# Side-chain changes in a minibinder for a Roseobacteraceae receiver domain

The starting design is a 90-residue minibinder that rests two helices against its target, a response regulator receiver domain-containing protein from Roseobacteraceae.

Target sequence: MKVLVVQDDPNVQALWARSLAAMDHDVHLSDTETAALDALQRVGFDLVLMDLCMGGKQTLGVATLATYRNPRCKVVVVSGSAVYSEKKLFAMSPAVAAALHKPVNIEDLISVCERLTPGWRAGTNSTRSSGACEFRC

Starting design: SEQERRDREFGELIEMSLDQLQPLMEVQPDDLELLKRLARILFRQLIKQATSPSQVEVARRAFERLVRDFFRARGLDERDAEEILDFAFS

A model of the two together, with the target as the first chain:
Amino acid sequence: MKVLVVQDDPNVQALWARSLAAMDHDVHLSDTETAALDALQRVGFDLVLMDLCMGGKQTLGVATLATYRNPRCKVVVVSGSAVYSEKKLFAMSPAVAAALHKPVNIEDLISVCERLTPGWRAGTNSTRSSGACEFRC
Amino acid sequence: SEQERRDREFGELIEMSLDQLQPLMEVQPDDLELLKRLARILFRQLIKQATSPSQVEVARRAFERLVRDFFRARGLDERDAEEILDFAFS
Repeated sequence: MKVLVVQDDPNVQALWARSLAAMDHDVHLSDTETAALDALQRVGFDLVLMDLCMGGKQTLGVATLATYRNPRCKVVVVSGSAVYSEKKLFAMSPAVAAALHKPVNIEDLISVCERLTPGWRAGTNSTRSSGACEFRC
Repeated sequence: SEQERRDREFGELIEMSLDQLQPLMEVQPDDLELLKRLARILFRQLIKQATSPSQVEVARRAFERLVRDFFRARGLDERDAEEILDFAFS
């Protein structure tokens, strides 16, 4: 699958990229909102894995453009704040399929991504919304 | 006051919506169809959270200022700004 990683912390970005590439995904990296928006105009992605805030600024426009360009694209956001209003997040960005709170265990992150995307691994049946429903509705 | 709290909370939602729209205009200011459709999506999502006609009017004026100021500051055709806004509010 084609995956966009949007993360400005180089250590976190490298961890996410390494883990996804080890699962034979086509990983593209962006460390700014602008780079992510540019990538989304050039390449269709099946999954976007993004930090919600980069440089003190929310990056939700990435989620909106990603699903506008590919309605099947799944967007997973990761938040560093101890508390954020999931109600506001999903109300103002219904494009977001899941939200995870930092610190995120890499195995949990991969599990969420796998459940959201049919064919995450070759021959894997899609998981019907169990994780995504909890966050979207 | 309770009304002041509700207005402040809605103001935060307005800011969230504008923070999504502004970078999209900056990355591709020439793609009028993209901007029209994304502005409509964002505005409709925002006004679903409004609890009064007054809040809808504040949201509308906030979108107008953002789009008009963006086009004016960059010397872009202001008729395109109006087309974006007309579509978003329809």

Along binder helix 1, Glu12, Leu13 and Met16 gather around target Lys88 and Met92, Gln20 hydrogen bonds to target Thr64 and the Met92 backbone, and Pro23, Leu24 and Val27 meet target Glu33, Leu37 and Leu65. In the following loop, Gln28 touches target Gln41. Helix 2 sets Leu34, Arg37 and Leu38 against target Tyr68, with Gln45 and Leu46 reaching target Pro94 and Met92.

All structures and effects described here are model predictions, untested by experiment. Each mutant is built on and compared with the reference, the best design so far, which is initially the starting design. Changes always refer to binder residues.

## 1. E12L+M16F+P23K+Q28E

E12L+M16F+P23K+Q28E is predicted to be severely damaging, and the mutant has no reliable binding pose. Leucine cannot keep Glu12's salt bridge to target Lys88, and a rigid ring replaces the flexible Met16 beside Lys88 and Met92. New charges also appear near target Glu33 and Gln41. Any of the four changes could be responsible.

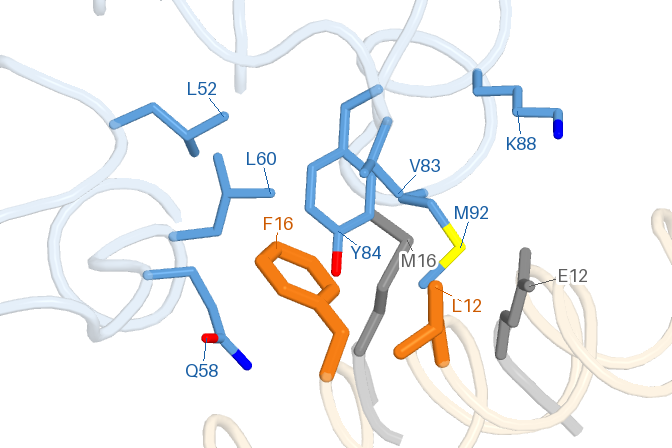
M16F and E12L near target Tyr84, Lys88 and Met92, with old side chains gray, new ones orange and target residues blue. Each close-up shows one of several predicted models, with close polar atoms joined by dashes; the description keeps to bonds found in a majority of the models.

## 2. E12D+L38E

E12D+L38E is predicted to bind far worse. The model cannot place it with confidence. Aspartate keeps the charge that pairs with target Lys88 but has less reach, while glutamate puts a charge where Leu38 lay against target Tyr68. Burying that carboxylate would be costly, though the two effects are not separated.

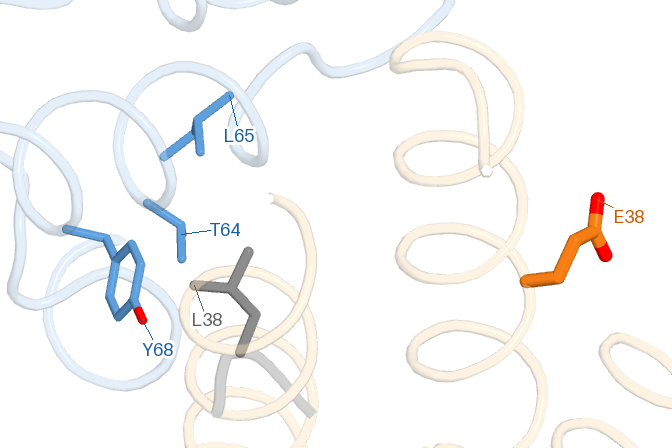
L38E overlaid on the earlier pose, beside target Thr64, Leu65 and Tyr68.

## 3. L34A

L34A is predicted to impair binding sharply, leaving no dependable pose. Leu34 in helix 2 lies against target Tyr68, and alanine retains only a methyl group. In this sequence, the missing hydrophobic surface appears to be needed, either for that contact or to support the binder's own structure.

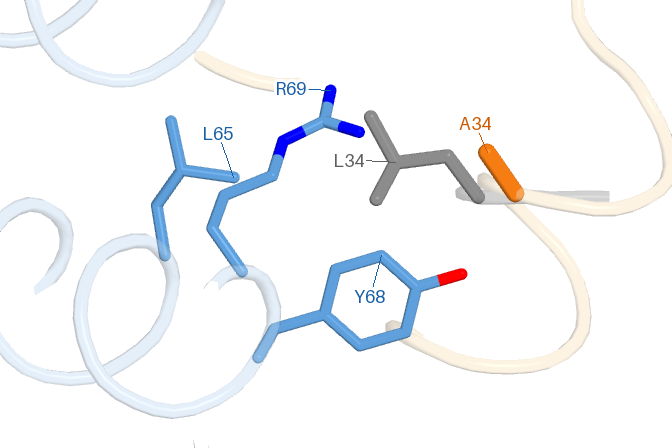
L34A with target Leu65, Tyr68 and Arg69.

## 4. D31Y

D31Y is inferior by the score. Asp31, in the loop, has no steady partner, whereas tyrosine contacts target Thr34, Leu37, Asp38 and Gln41 and hydrogen bonds to Asp38. Other contacts form too, including a salt bridge from binder Glu26 to target Lys57. However, binder Leu24, Val27 and Gln28 lose their packing on target Leu65, Leu37 and Gln41, respectively. The ring seems to gain its place at the expense of the existing fit.

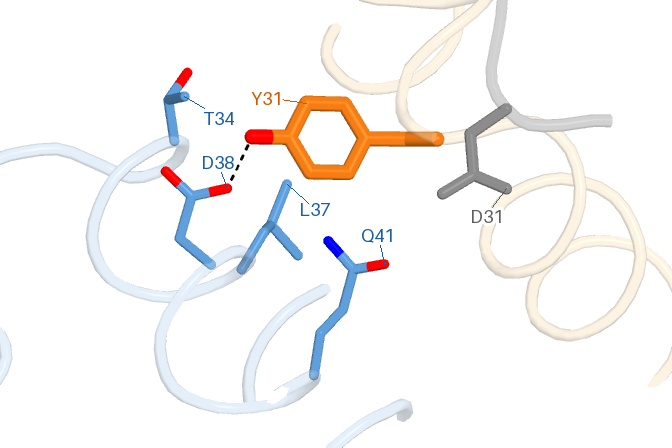
D31Y among target Thr34, Leu37, Asp38 and Gln41, with the old binder overlaid on the new pose.

## 5. V27P+I41W

V27P+I41W is predicted to be highly damaging, and its position on the target is uncertain. Val27 ends helix 1 against target Leu37, where proline could distort the backbone. Ile41 only grazes target Tyr68, and there may be no room for tryptophan.

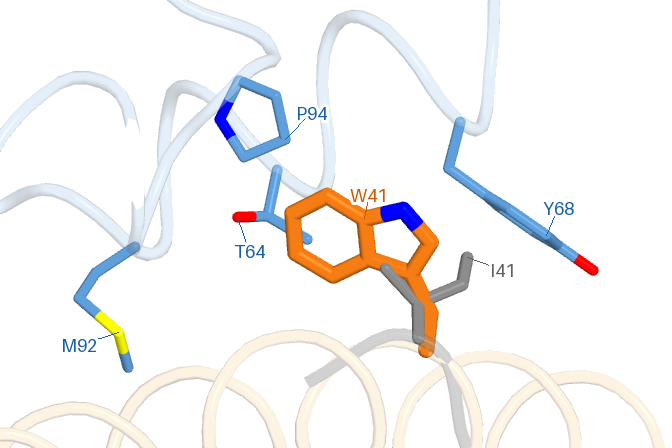
I41W overlaid on the earlier pose, near target Thr64, Tyr68, Met92 and Pro94.

## 6. L38Y+L46S

With L38Y+L46S, predicted binding is much worse and no convincing complex emerges. Both helix 2 leucines make nonpolar contacts, Leu38 with target Tyr68 and Leu46 with target Met92. Tyrosine may crowd the first site, and the small, polar serine may leave the second uncovered.

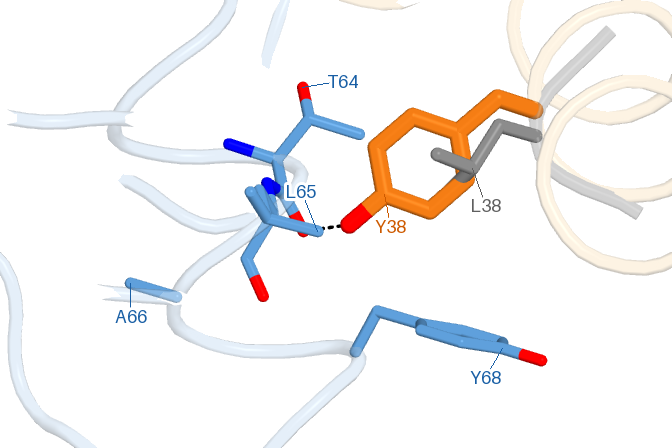
L38Y beside target Thr64, Leu65 and Tyr68.

## 7. L24Q

L24Q is predicted to impair binding severely. Leu24 sits against target Leu37 and Leu65, and with glutamine the model finds no trustworthy pose. The two side chains are similar in size, so the likely problem is polarity: leucines offer an amide no side-chain hydrogen bonds to replace those it makes with water.

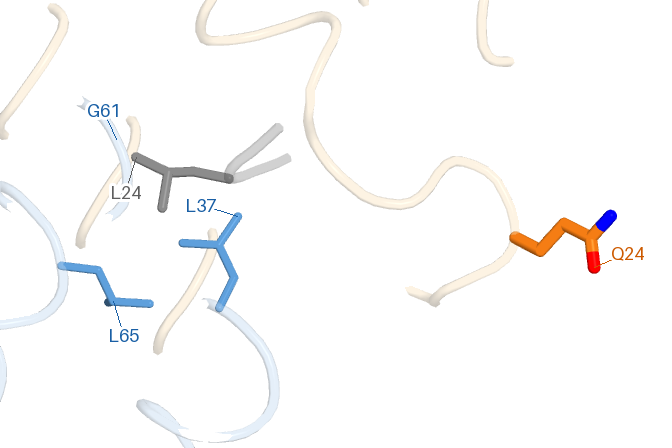
L24Q overlaid on the earlier pose, with target Leu37, Gly61 and Leu65.

## 8. P23Y

P23Y is predicted to bind worse. Tyrosine keeps proline's contact with target Glu33 and adds a hydrogen bond to it, while binder Glu12 gains packing on target Lys88. Yet binder Gln20, Leu24 and Gln28 lose contact with target Gly61, Leu65 and Gln41, respectively. The larger ring may nudge helix 1 out of its seat.

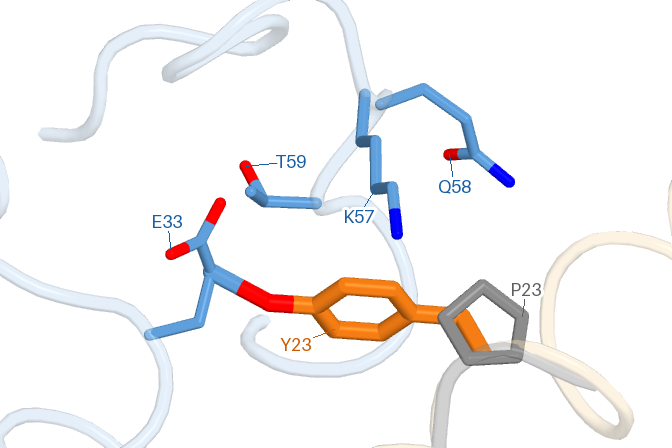
P23Y near target Glu33 and Lys57, with the old binder overlaid on the new pose.

## 9. E12W+Q20M+V27I+Q45S

E12W+Q20M+V27I+Q45S is far inferior by the score and cannot be placed reliably. Tryptophan removes the salt bridge to target Lys88, and methionine cannot reproduce Gln20's hydrogen bonds to target Thr64 and the Met92 backbone. These polar losses are plausible causes, although the changes beside target Leu37 and Pro94 may contribute.

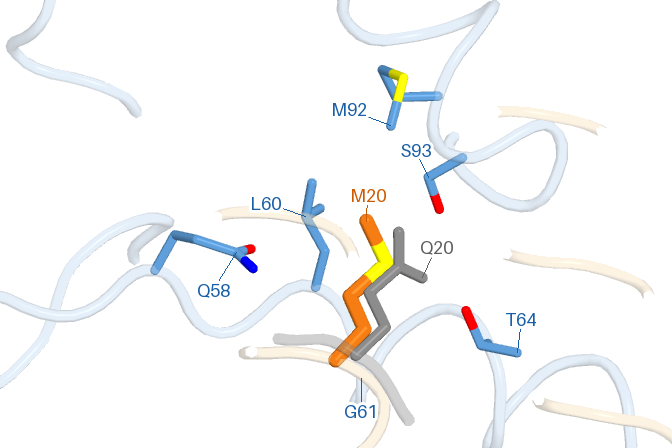
Q20M among target Leu60, Gly61, Thr64 and Met92.

## 10. Q45N

Q45N is predicted to be advantageous and becomes the reference. Asparagine keeps the amide with one methylene fewer and, like glutamine, rests on target Pro94. The shorter side chain may fit this target loop more neatly, but the unchanged contact does not explain the gain.

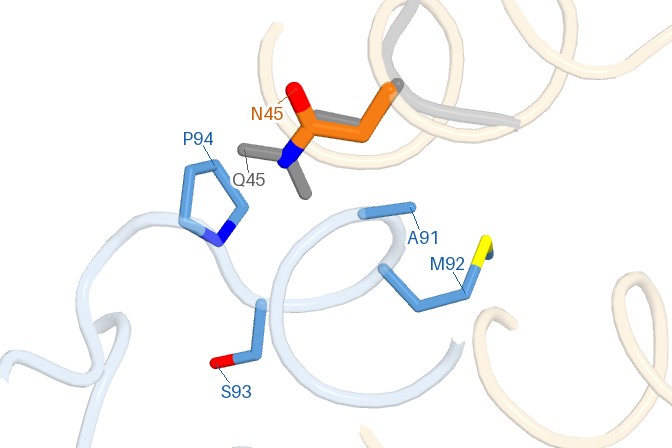
Q45N beside target Ala91, Met92 and Pro94.

## 11. L13D+Q28D+L38F+L46V

L13D+Q28D+L38F+L46V is predicted to bind much worse. Asp13 trades leucine's packing on target Lys88 for a salt bridge, bringing a charge next to nonpolar Met92. Asp28 loses the hydrogen bond that Gln28 makes to target Gln41 in the reference. Phe38 spreads from target Tyr68 onto Thr64 and Leu65, and Val46 still meets Met92, but binder Gln49 leaves target Ala91. The added contacts evidently do not offset the costs.

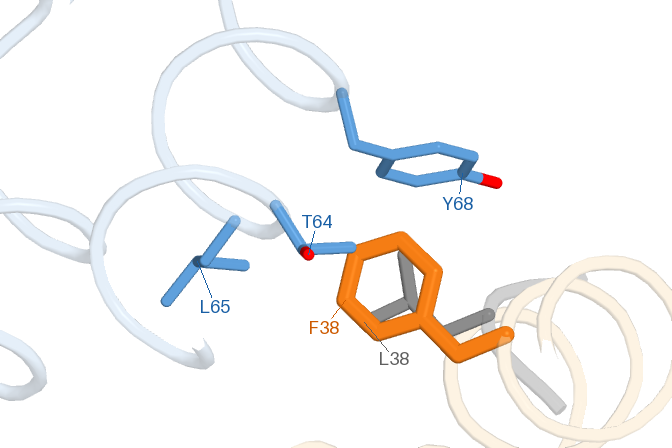
L38F against target Thr64, Leu65 and Tyr68.

## 12. L13K+Q28L

L13K+Q28L is predicted to be very damaging, with no well-defined pose. Lysine replaces a leucine lying against target Lys88 and Met92, which could set two positive charges against each other. Leu28 also gives up the side-chain hydrogen bond to target Gln41. The pair alone cannot show which matters more.

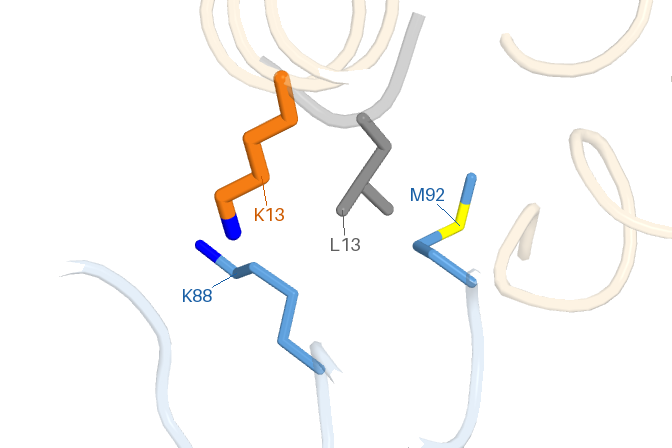
L13K overlaid on the earlier pose, next to target Lys88 and Met92.

## 13. L13K+L34A

L13K+L34A is likewise far inferior by the score, and its placement is unresolved. The possible repulsion from target Lys88 returns, while alanine trims a side chain that touches target Leu65 and Tyr68 in the reference. Because L34A alone was unfavorable in the starting design, this mutant does not isolate the lysine's effect.

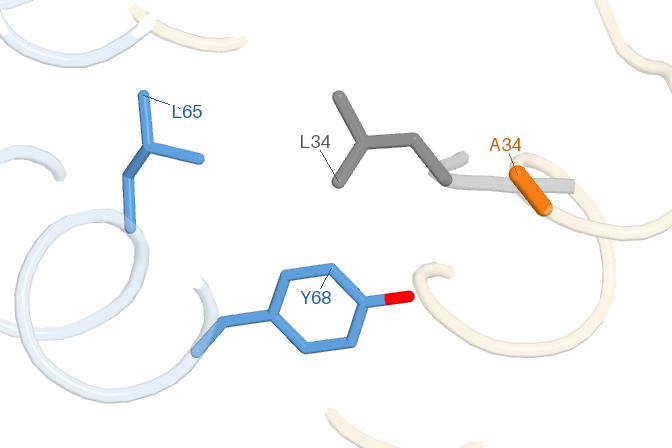
L34A overlaid on the earlier pose, with target Leu65 and Tyr68.

## 14. P23A+V27A+Q28L+R37Q

P23A+V27A+Q28L+R37Q is predicted to improve binding, and all four changes enter the reference. Ala23 only brushes target Glu33 and Leu37, while Ala27 stays on Leu37 and hydrogen bonds through its backbone to target Gln41. Leu28 packs against Gln41 without glutamine's hydrogen bond, and Gln37 keeps arginine's contact with target Tyr68. Binder Ile41 gains contact with Tyr68 as binder Leu24 loses target Leu65.

The small, helix-favoring alanines may let helix 1 settle better, though no single change can be credited. The presence of Q28L here makes L13K the likelier problem in mutant 12.

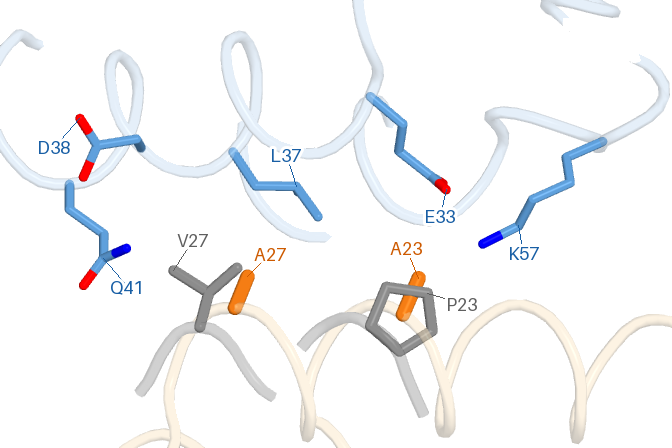
V27A and P23A near target Glu33, Leu37 and Gln41.

## 15. L34Y

L34Y is predicted to bind worse. Tyrosine retains leucine's contacts with target Leu65 and Tyr68 and reaches Arg69 as well. No contact is lost to account for the decline, although the bulkier ring may fit awkwardly.

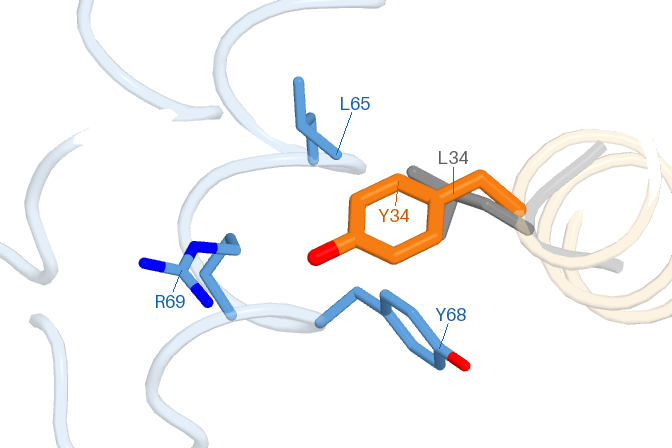
L34Y against target Leu65, Tyr68 and Arg69.

## 16. M16A+D19A+D31Y+L42M

M16A+D19A+D31Y+L42M is predicted to impair binding greatly. Met16 spans target Tyr84, Lys88 and Met92, but alanine reaches only Met92. Binder Leu13 shifts from target Lys88 to Ala91, Leu46 loses target Met92, and Ala27 loses its backbone bond to target Gln41. Positions 19 and 42 remain marginal, and new contacts from Tyr31 to Gln41 and from Leu24 to target Leu37 do not compensate. Thinner packing around Met92 is a plausible cause, though D31Y was also unfavorable alone.

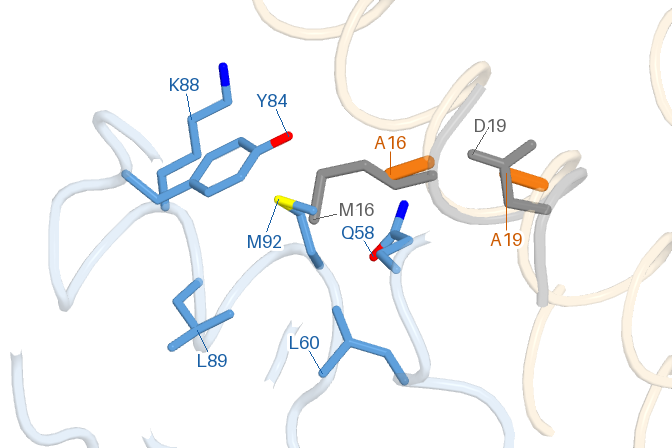
M16A and D19A near target Gln58, Tyr84, Lys88 and Met92.

## 17. E12N+A27P+N45S+L46A

E12N+A27P+N45S+L46A is far inferior by the score. Neutral Asn12 loses the salt bridge to target Lys88, and Pro27 keeps neither the Leu37 contact nor the backbone bond to Gln41. Ser45 and Ala46 only skim the target around Met92 and Pro94, and binder Gln49 leaves target Ala91. Both ends of the interface appear to loosen together.

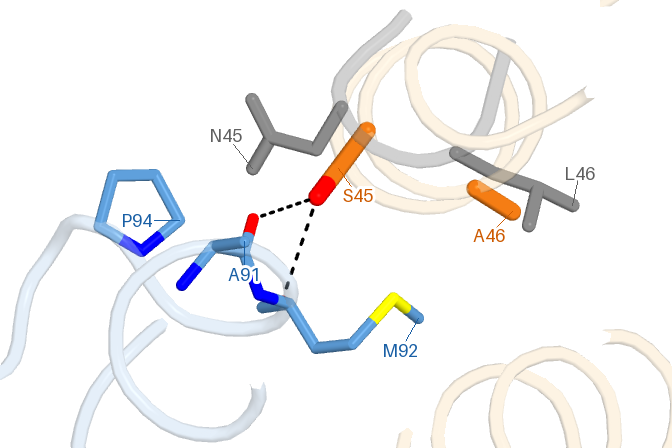
N45S and L46A beside target Ala91, Met92 and Pro94.

## 18. E12K+L13V+D31P+L34K

E12K+L13V+D31P+L34K is predicted to be strongly damaging. Reversing the charge at position 12 ends the salt bridge to target Lys88, and the shorter Val13 touches only Met92. Lys34 keeps target Tyr68 but loses Leu65, while Pro31, like aspartate, has no steady partner. Binder Leu46 also leaves Met92. Losing both contacts to Lys88 probably contributes.

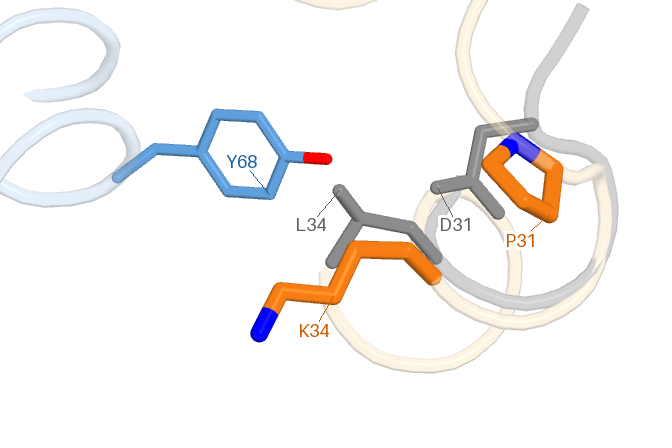
L34K and D31P near target Tyr68, with the old binder overlaid on the new pose.

## 19. S17A+L34A

S17A+L34A is predicted to bind better and becomes the reference. Ala17, like serine, hardly contacts target Met92, though alanine may steady helix 1. Ala34 keeps target Tyr68 and gives up Leu65, which binder Leu24 now regains, while binder Ile41 leaves Tyr68.

L34A was unfavorable in mutant 3, so its effect apparently depends on the surrounding sequence. The changes adopted since then may accommodate it, or S17A may outweigh its cost.

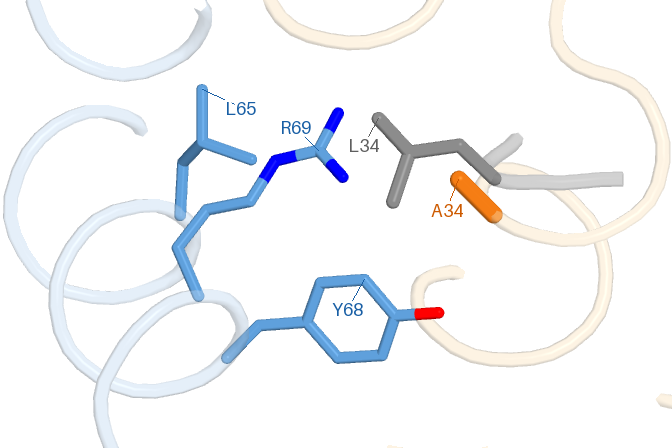
L34A with target Leu65, Tyr68 and Arg69.

## The final design and what the target favors

The best design overall is mutant 19, which carries S17A+P23A+V27A+Q28L+L34A+R37Q+Q45N. It has a confidently modelled interface and is predicted to bind far better than the starting design.

Final design: SEQERRDREFGELIEMALDQLQALMEALPDDLEALKQLARILFRNLIKQATSPSQVEVARRAFERLVRDFFRARGLDERDAEEILDFAFS

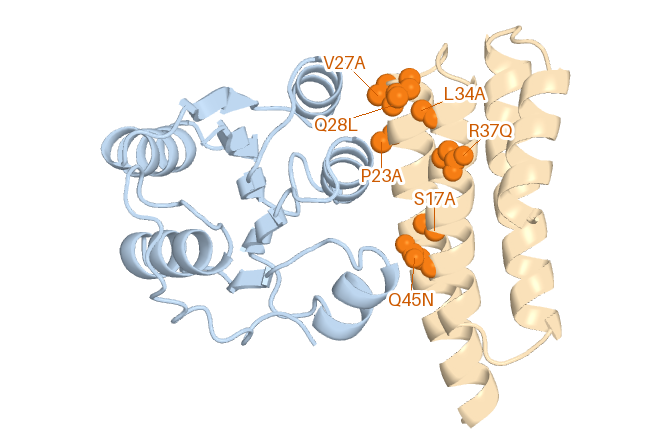
The whole final complex, with the target pale blue, the binder pale orange and side chains that differ from the start as orange spheres.

Around target Lys88 and Met92, the predictions favor binder Glu12 for the salt bridge and substantial nonpolar side chains at Leu13, Met16 and Leu46. Gln20 supplies an amide for target Thr64 and the Met92 backbone. Every mutant altering these positions fares much worse, although each carries other changes too. Nearby, the short amide of Asn45 suits target Pro94, and Gln49 rests on target Ala91.

Across target Leu37, Leu65 and Tyr68, the predictions favor compact, largely nonpolar packing, with leucine retained at binder positions 24 and 38. Ala27 and Leu28 meet target Gln41, Ala34 and Gln37 flank Tyr68, and Asp31 forms a salt bridge with target Arg69 in the final model. The alanines at 17, 23, 27 and 34 are supported only in combination with other changes.

The clearest things to avoid are glutamine at position 24 and tyrosine at 23, 31 or 34, where extra contacts come with worse predicted binding. Evidence from combined changes also argues against a charge at 13 or 38 and proline at 27.